# Side-chain swaps in a minibinder against an ECF sigma factor

The target was an RNA polymerase sigma-70 factor of the ECF subfamily, from Bacillales.

Target sequence: MSYSTQIVELAIAGNKQAFEQLLKFESEKLYKIAFLHMRNKEDALDVLQEATYKAYTSIHQLKSPAFFSTWLVKILIRTAYKELERKKKMIQLPEETILFILESNQELDPSIDLSEALAFLNVDYRNVITL

Starting binder: SRKEEIKLKLKLIKEFKKIAEKYIKKFEKVKDDPKAVEKLKKEIRKDLRKLFKKYKSVVKMPEEMIEFLIDLIAEGDVNEVLIVLADLLANQ

Predicted structure:
Amino acid sequence: MSYSTQIVELAIAGNKQAFEQLLKFESEKLYKIAFLHMRNKEDALDVLQEATYKAYTSIHQLKSPAFFSTWLVKILIRTAYKELERKKKMIQLPEETILFILESNQELDPSIDLSEALAFLNVDYRNVITL
Amino acid sequence: SRKEEIKLKLKLIKEFKKIAEKYIKKFEKVKDDPKAVEKLKKEIRKDLRKLFKKYKSVVKMPEEMIEFLIDLIAEGDVNEVLIVLADLLANQ
């Protein structure tokens, strides 16, 4: 399902609980995109953690609430690319990620255990929010 | 159908890629010339409006989203902008 632009506006205004709710809705997609680039769970979770921290600290700059999802994907991709460069790895062509995104997430196995990914996000997420 | 919609969105992305690659090279040449940058933004804006009008059946792209895409193209990362476009299309 989706969330309203009212929740995004609250997050832009500094409401930490609103930001946390938005990440809950987006985290599955973000993790899978990160995994497609990083090719292992630990690196994907590190990228997701860093991207969510960057998003939290910069969401005040988001001018249009309608762009939240796409703006967040942009931050995630930039974070993944920066990490691949730092590890001296090649950045792959985007076709797999594009297909994943266009196929409406329904093509990914819903039985993928998201509990660990959400737990890592909640831990790092809580640290960001308590800051 | 869903498969036909995805096929049209992929075709749009391929055409967008050609436009983005063309303009990324042009933006690199003008670097810190604000007047040349604005002229290029006007040119690419026209190209993108035409592209999204052609694919009106699968996309509604507000001017604000077109400006967002132009800014990304000016930053020079084709792979990033294609993934961002895919996300915009999937949220339609």

All structures and binding outcomes here were computed, and none was measured in the lab.

## K17->E + L82->K

This candidate ranked better than the starting binder and became the incumbent. In the binder's fourth helix, L82 had only grazed target P94 and I98. K82 lay against both and formed a salt bridge with target E95, although binder D77 lost contact with target Y81. Lysine's greasy stem and charged tip plausibly suited this mixed patch. Position 17 made no lasting target contact either way, but the swaps were not tested separately.

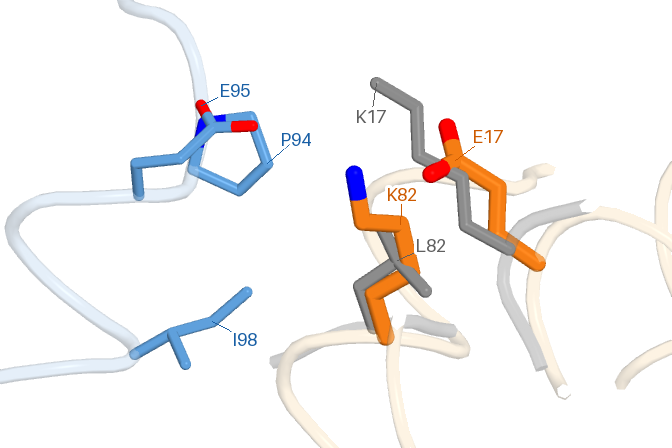
L82->K and K17->E with target P94, E95 and I98, showing old side chains in gray, new ones in orange and target residues in blue. Each close-up shows one of several predicted models, with close polar atoms joined by dashes; the text goes by what most predictions agree on, which may be fewer bonds.

## I83->L

The leucine candidate was expected to be a much weaker binder. In helix 4, I83 had nestled against target I77, P94 and T97. Leucine kept I77 and T97 but traded P94 for L93 and I101. Binder I13 and A86 also lost target I98, and the K82 salt bridge broke. Moving the side chain's branch point apparently disturbed the surrounding fit.

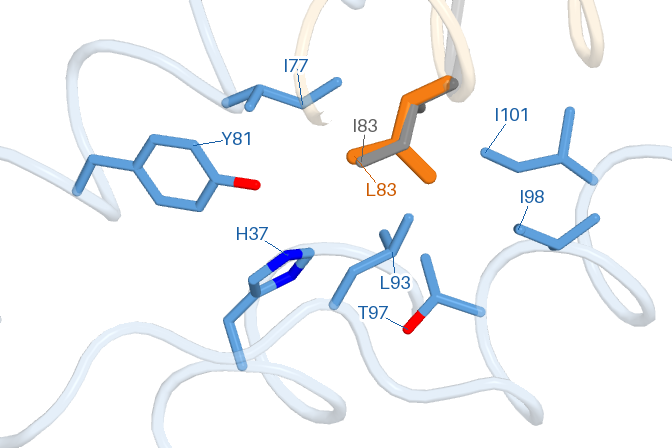
I83->L among target I77, L93, T97 and I101.

## R2->K

Ranking was essentially unchanged, so the incumbent stayed. At the start of helix 1, R2 had hydrogen bonded to the backbone of target L102, whereas lysine merely brushed target N105. Binder D77 regained target Y81. The lost bond seemed to matter little.

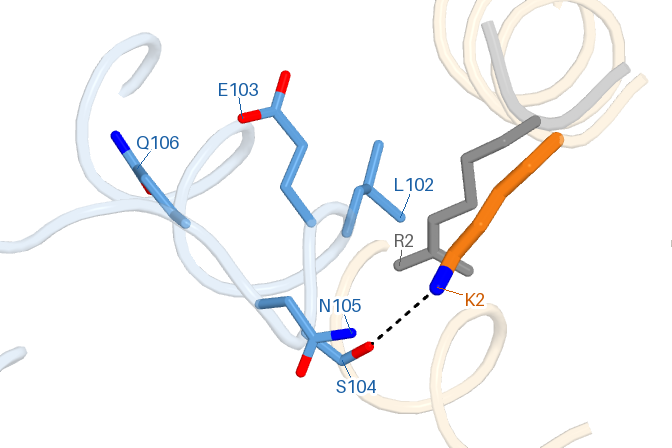
R2->K near target L102 through Q106.

## I13->M + E80->I + I83->L + A86->Q

Together these ranked far worse, and no reliable placement was found for the binder. The candidate removed E80's salt bridge to target R78 and put a polar glutamine where A86 had met target I98, I101 and L102. It also altered I13's contact with target I98 and repeated the unfavorable I83->L, leaving several possible causes.

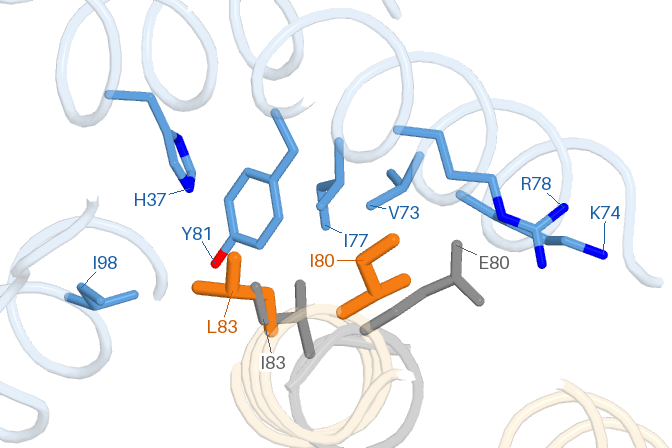
I83->L and E80->I with target K74, I77, R78 and Y81.

## L85->F

A stronger binder was predicted, and F85 was carried forward. Neither side chain at this helix 4 position held a contact with the target. Nearby, binder D87 gained target I101 and binder N91 hydrogen bonded to target T70, while E80, V84 and A86 each shed a contact. The larger ring may have adjusted how the helix sat, an indirect effect that the contacts did not fully explain.

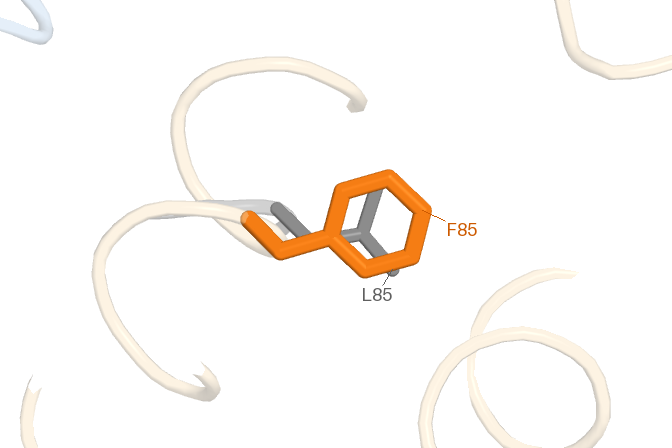
L85->F, with no target residue close enough to draw.

## E75->Q + N79->W

The pair ranked far below the incumbent. E75, in the binder's third helix, had formed salt bridges with target K74 and R78, but neutral glutamine scarcely reached R78. At the start of helix 4, tryptophan kept N79's contact with target Y81 while exchanging P94 for I77. Binder I13 also moved from target I98 to L102. Lost charge, added bulk or both could have been responsible.

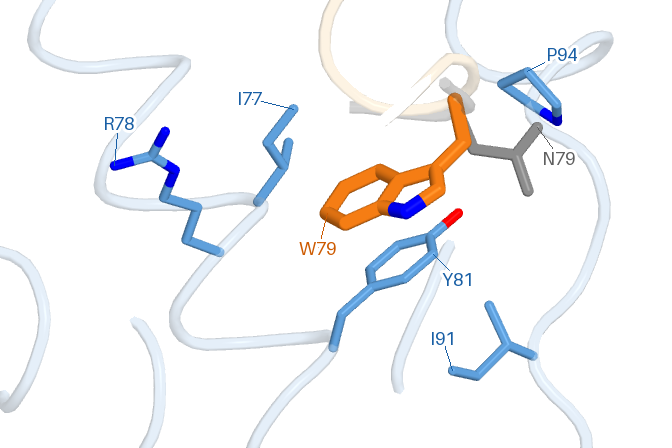
N79->W beside target I77, Y81 and P94.

## R2->H + A86->W

This candidate was expected to bind more weakly. Histidine lost R2's hold on target E103 and only skimmed L108 and D113. Tryptophan kept A86's contact with target I98 and added L102, F120 and L121. Meanwhile, binder K9 and L10 lost target L102, and helix 1 met target D113 and F120 instead. The big ring may have reorganized this region, and the new contacts evidently did not compensate.

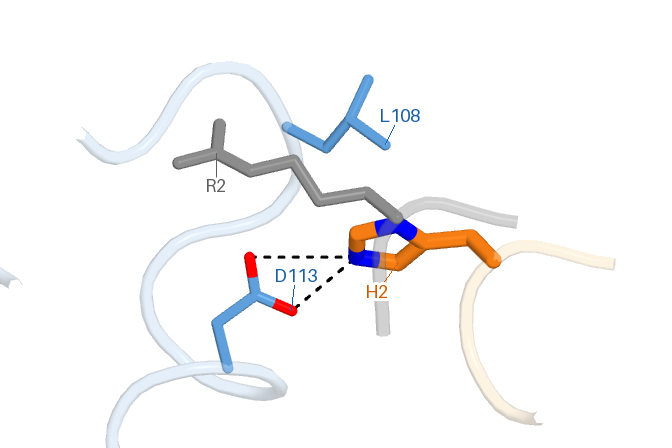
R2->H with target L108 and D113, the old binder laid onto the new pose.

## K82->W + I83->L + A86->W + L88->V

The ranking fell steeply, with no trustworthy complex to inspect. These helix 4 swaps removed the salt bridge to target E95, put bulky rings at positions that had touched target I98, and shortened the leucine against target F67 and T70. Crowding was plausible, though I83->L had been costly even alone.

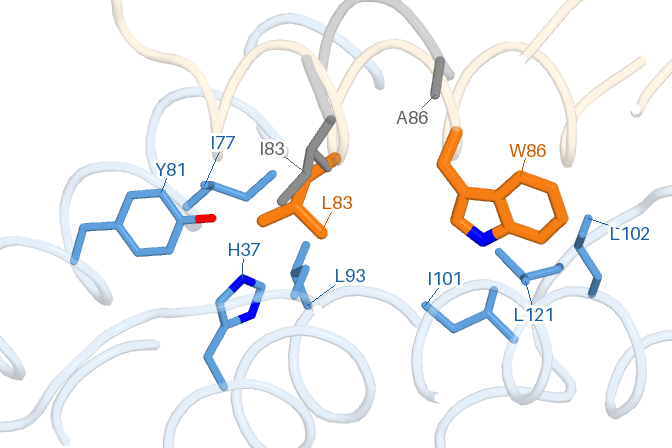
I83->L and A86->W with target I77, L93, I101 and L102.

## E75->L + K82->L + D87->I + A90->V

Predicted binding was much weaker, and the docking was uncertain. Hydrophobic side chains replaced E75, K82 and D87, the salt-bridge partners of target K74 and R78, E95, and K29, respectively. D87's hydrogen bond to target T70 became impossible too, and valine added bulk by target I101. The target's polar groups probably needed partners that hydrocarbon could not provide.

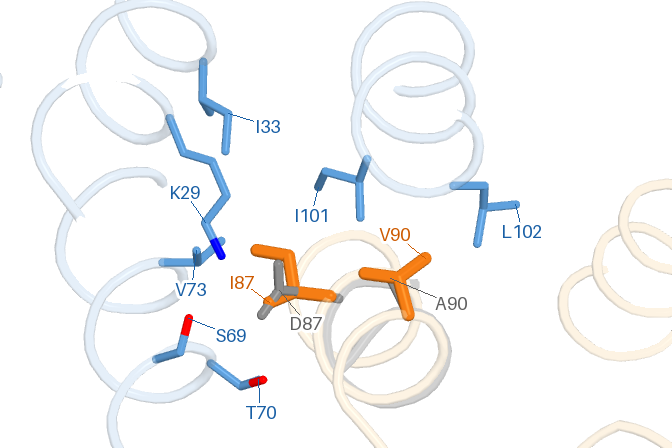
D87->I and A90->V near target K29, T70 and I101, the variant laid onto the earlier design's pose.

## M65->F + E80->D + A86->I + L88->Q

This combination ranked far worse and gave no dependable binding arrangement. Binder M65 and L88 had both touched target F67, and one became aromatic while the other turned polar. Aspartate kept E80's charge but perhaps lacked the reach for target R78, and isoleucine might have crowded target I98. No single swap could be blamed.

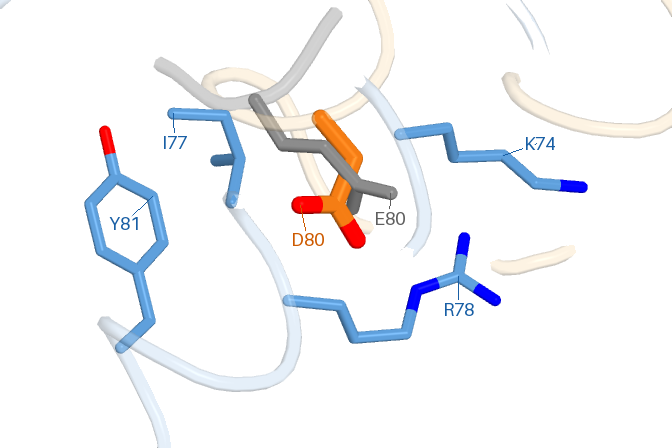
E80->D near target K74, I77 and R78, the variant laid onto the earlier design's pose.

## E80->K + A86->V

A far weaker binder was expected here, and its position on the target was unresolved. E80 had rested against target I77 and paired with R78, so lysine would have set like charges side by side. That was a likely cause, but valine also enlarged the alanine facing target I98.

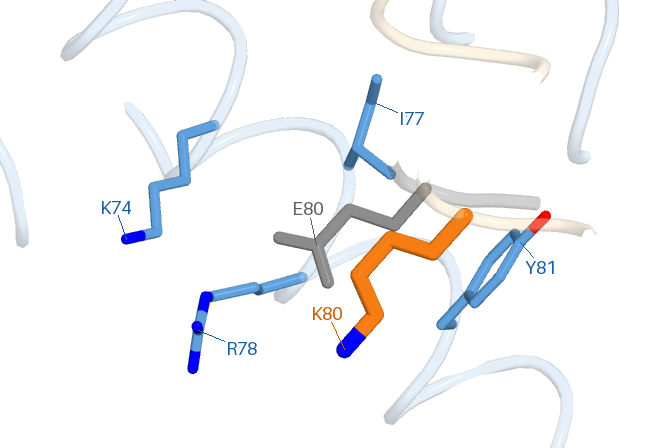
E80->K with target K74, I77, R78 and Y81.

## E64->L + N79->E + I83->E + L88->R

The candidate ranked worse and docked differently. L64 met target K32 and I33 instead of F67. The new glutamates lost the contacts N79 and I83 had made around target P94, and R88 left target F67 and T70 to graze L36, H37 and Y81. Charging the hydrophobic face of helix 4 probably made the original arrangement unfavorable.

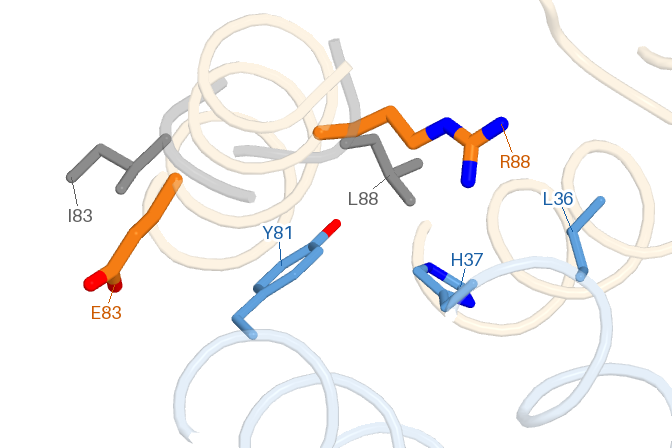
I83->E and L88->R with target L36, H37 and Y81, the old binder laid onto the new pose.

## R2->K + I44->V + K56->P + L72->A

These swaps ranked better, and all were kept in the new incumbent. K2 gave up arginine's contact with target E103, and A72 in helix 3 only brushed target K74, which leucine had leaned on. Position 44 in helix 2 and position 56 in a loop stayed clear of the target. The contacts did not explain the gain. Proline might have stiffened the loop, but only R2->K had been tried alone, with little effect on an earlier incumbent.

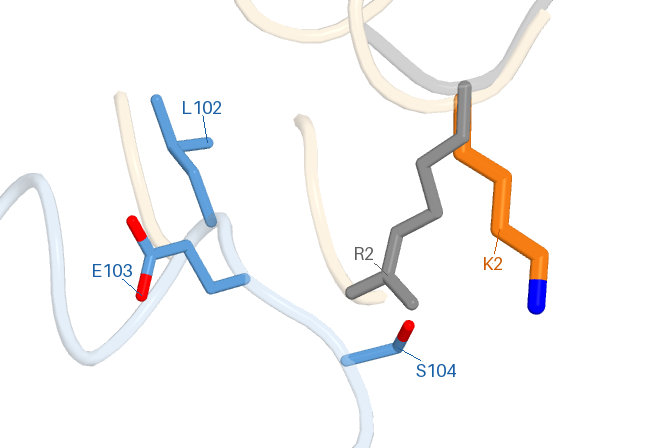
R2->K near target L102, E103 and S104.

## E75->Q

On its own, this swap ranked about level with the incumbent and was not adopted. Glutamine still lay against target R78, replacing the salt bridge with a hydrogen bond. The charge therefore looked dispensable here. That cast suspicion on N79->W in the earlier pairing, although the incumbent had changed since.

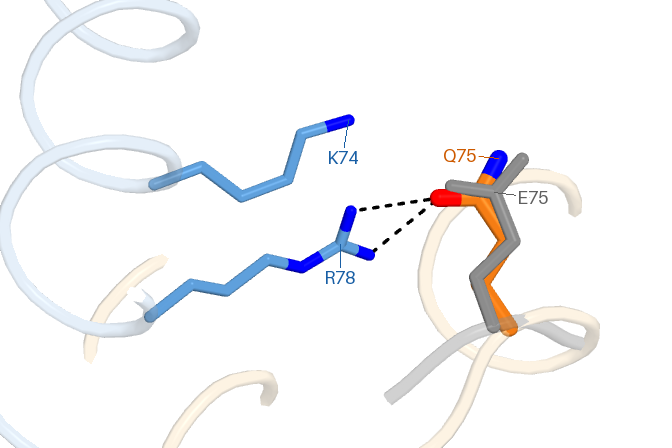
E75->Q with target K74 and R78.

## L88->K + N91->F

Much weaker binding was predicted for this pair at the end of helix 4. Lysine kept target F67 and hydrogen bonded to the backbone of target A66, but lost L88's contact with T70. Phenylalanine met target K29 and gave up N91's hydrogen bond to T70. Binder F68 also lost target W71. Loosening the hold around T70 may have outweighed the additions.

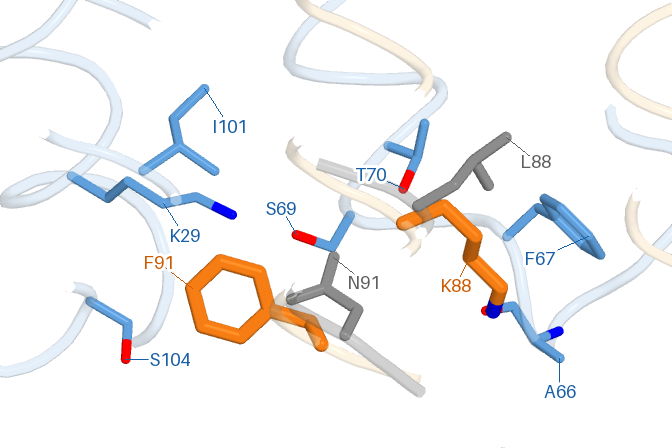
N91->F and L88->K with target K29, A66, F67 and T70.

## M61->Q + E80->D + V84->N + A86->L

The set ranked much worse, without a credible bound structure. Polar amides replaced the binder's loop residue M61, against target F67, and V84, against target K74. The acid facing target R78 was shortened, and the alanine beside target I98 and L102 was enlarged. Every candidate that changed E80 had also changed A86, so their effects could not be separated.

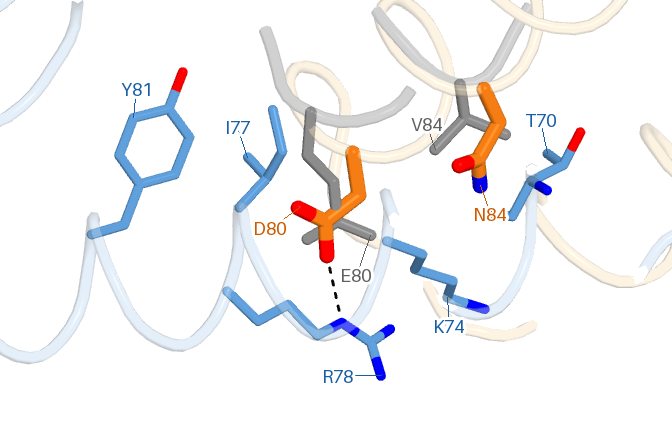
E80->D and V84->N with target T70, K74, I77 and R78.

## I6->E + F27->Y + I83->L + A90->L

This candidate was expected to be a far weaker binder. In helix 1, I6 had touched target L102 and E103, and glutamate now brought a like charge close to E103. Position 27 remained off the interface. L83 kept isoleucine's partners and added target I98, while L90 kept target I101 and added S104. Repulsion was a plausible cause, as was I83->L, given its result alone.

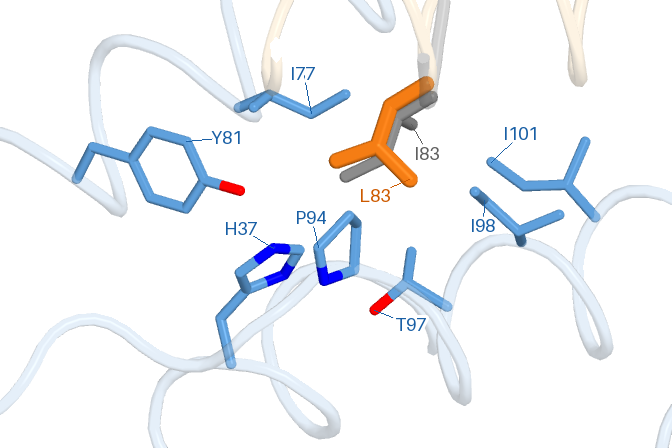
I83->L among target I77, P94, T97 and I98.

## What the predictions favored

The best design carried R2->K + K17->E + I44->V + K56->P + L72->A + L82->K + L85->F. It ranked far better than the start, with a confidently predicted interface.

Final binder: SKKEEIKLKLKLIKEFEKIAEKYIKKFEKVKDDPKAVEKLKKEVRKDLRKLFKKYPSVVKMPEEMIEFLIDAIAEGDVNEVKIVFADLLANQ

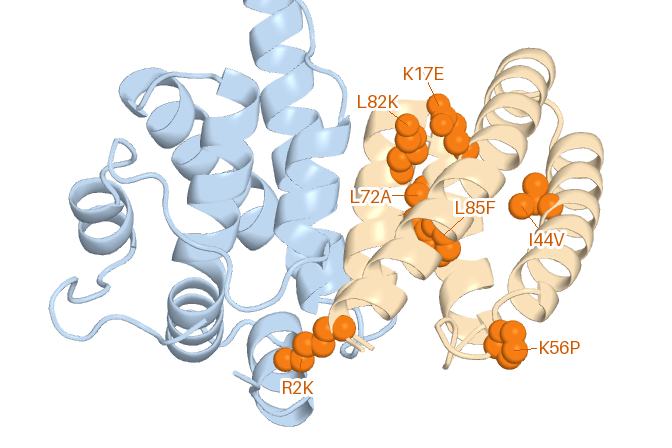
The whole final complex, with the target in pale blue, the binder in pale orange and changed side chains as orange spheres.

Helix 4 carried most of the modelled interface. The predictions favored isoleucine at binder position 83, against target I77, P94 and T97, and small alanines at 86 and 90, along target I98, I101 and L102. Hydrophobic contacts on either side came from binder I6, L10 and I13 along target I98 to L102, and from M61, F68 and L88 around target F67.

The favored designs also matched the target's polar groups: binder E80 with target R78, K82 with E95, D87 with K29 and T70, and N91 with T70. Binder position 75 tolerated a neutral amide, and position 2 needed no lasting contact.

The clearest swap to avoid was I83->L. On less direct evidence from combined swaps, the predictions also disfavored bulk at binder positions 79 and 86, changes to E80 or D87, and charges at 6, 83 or 88.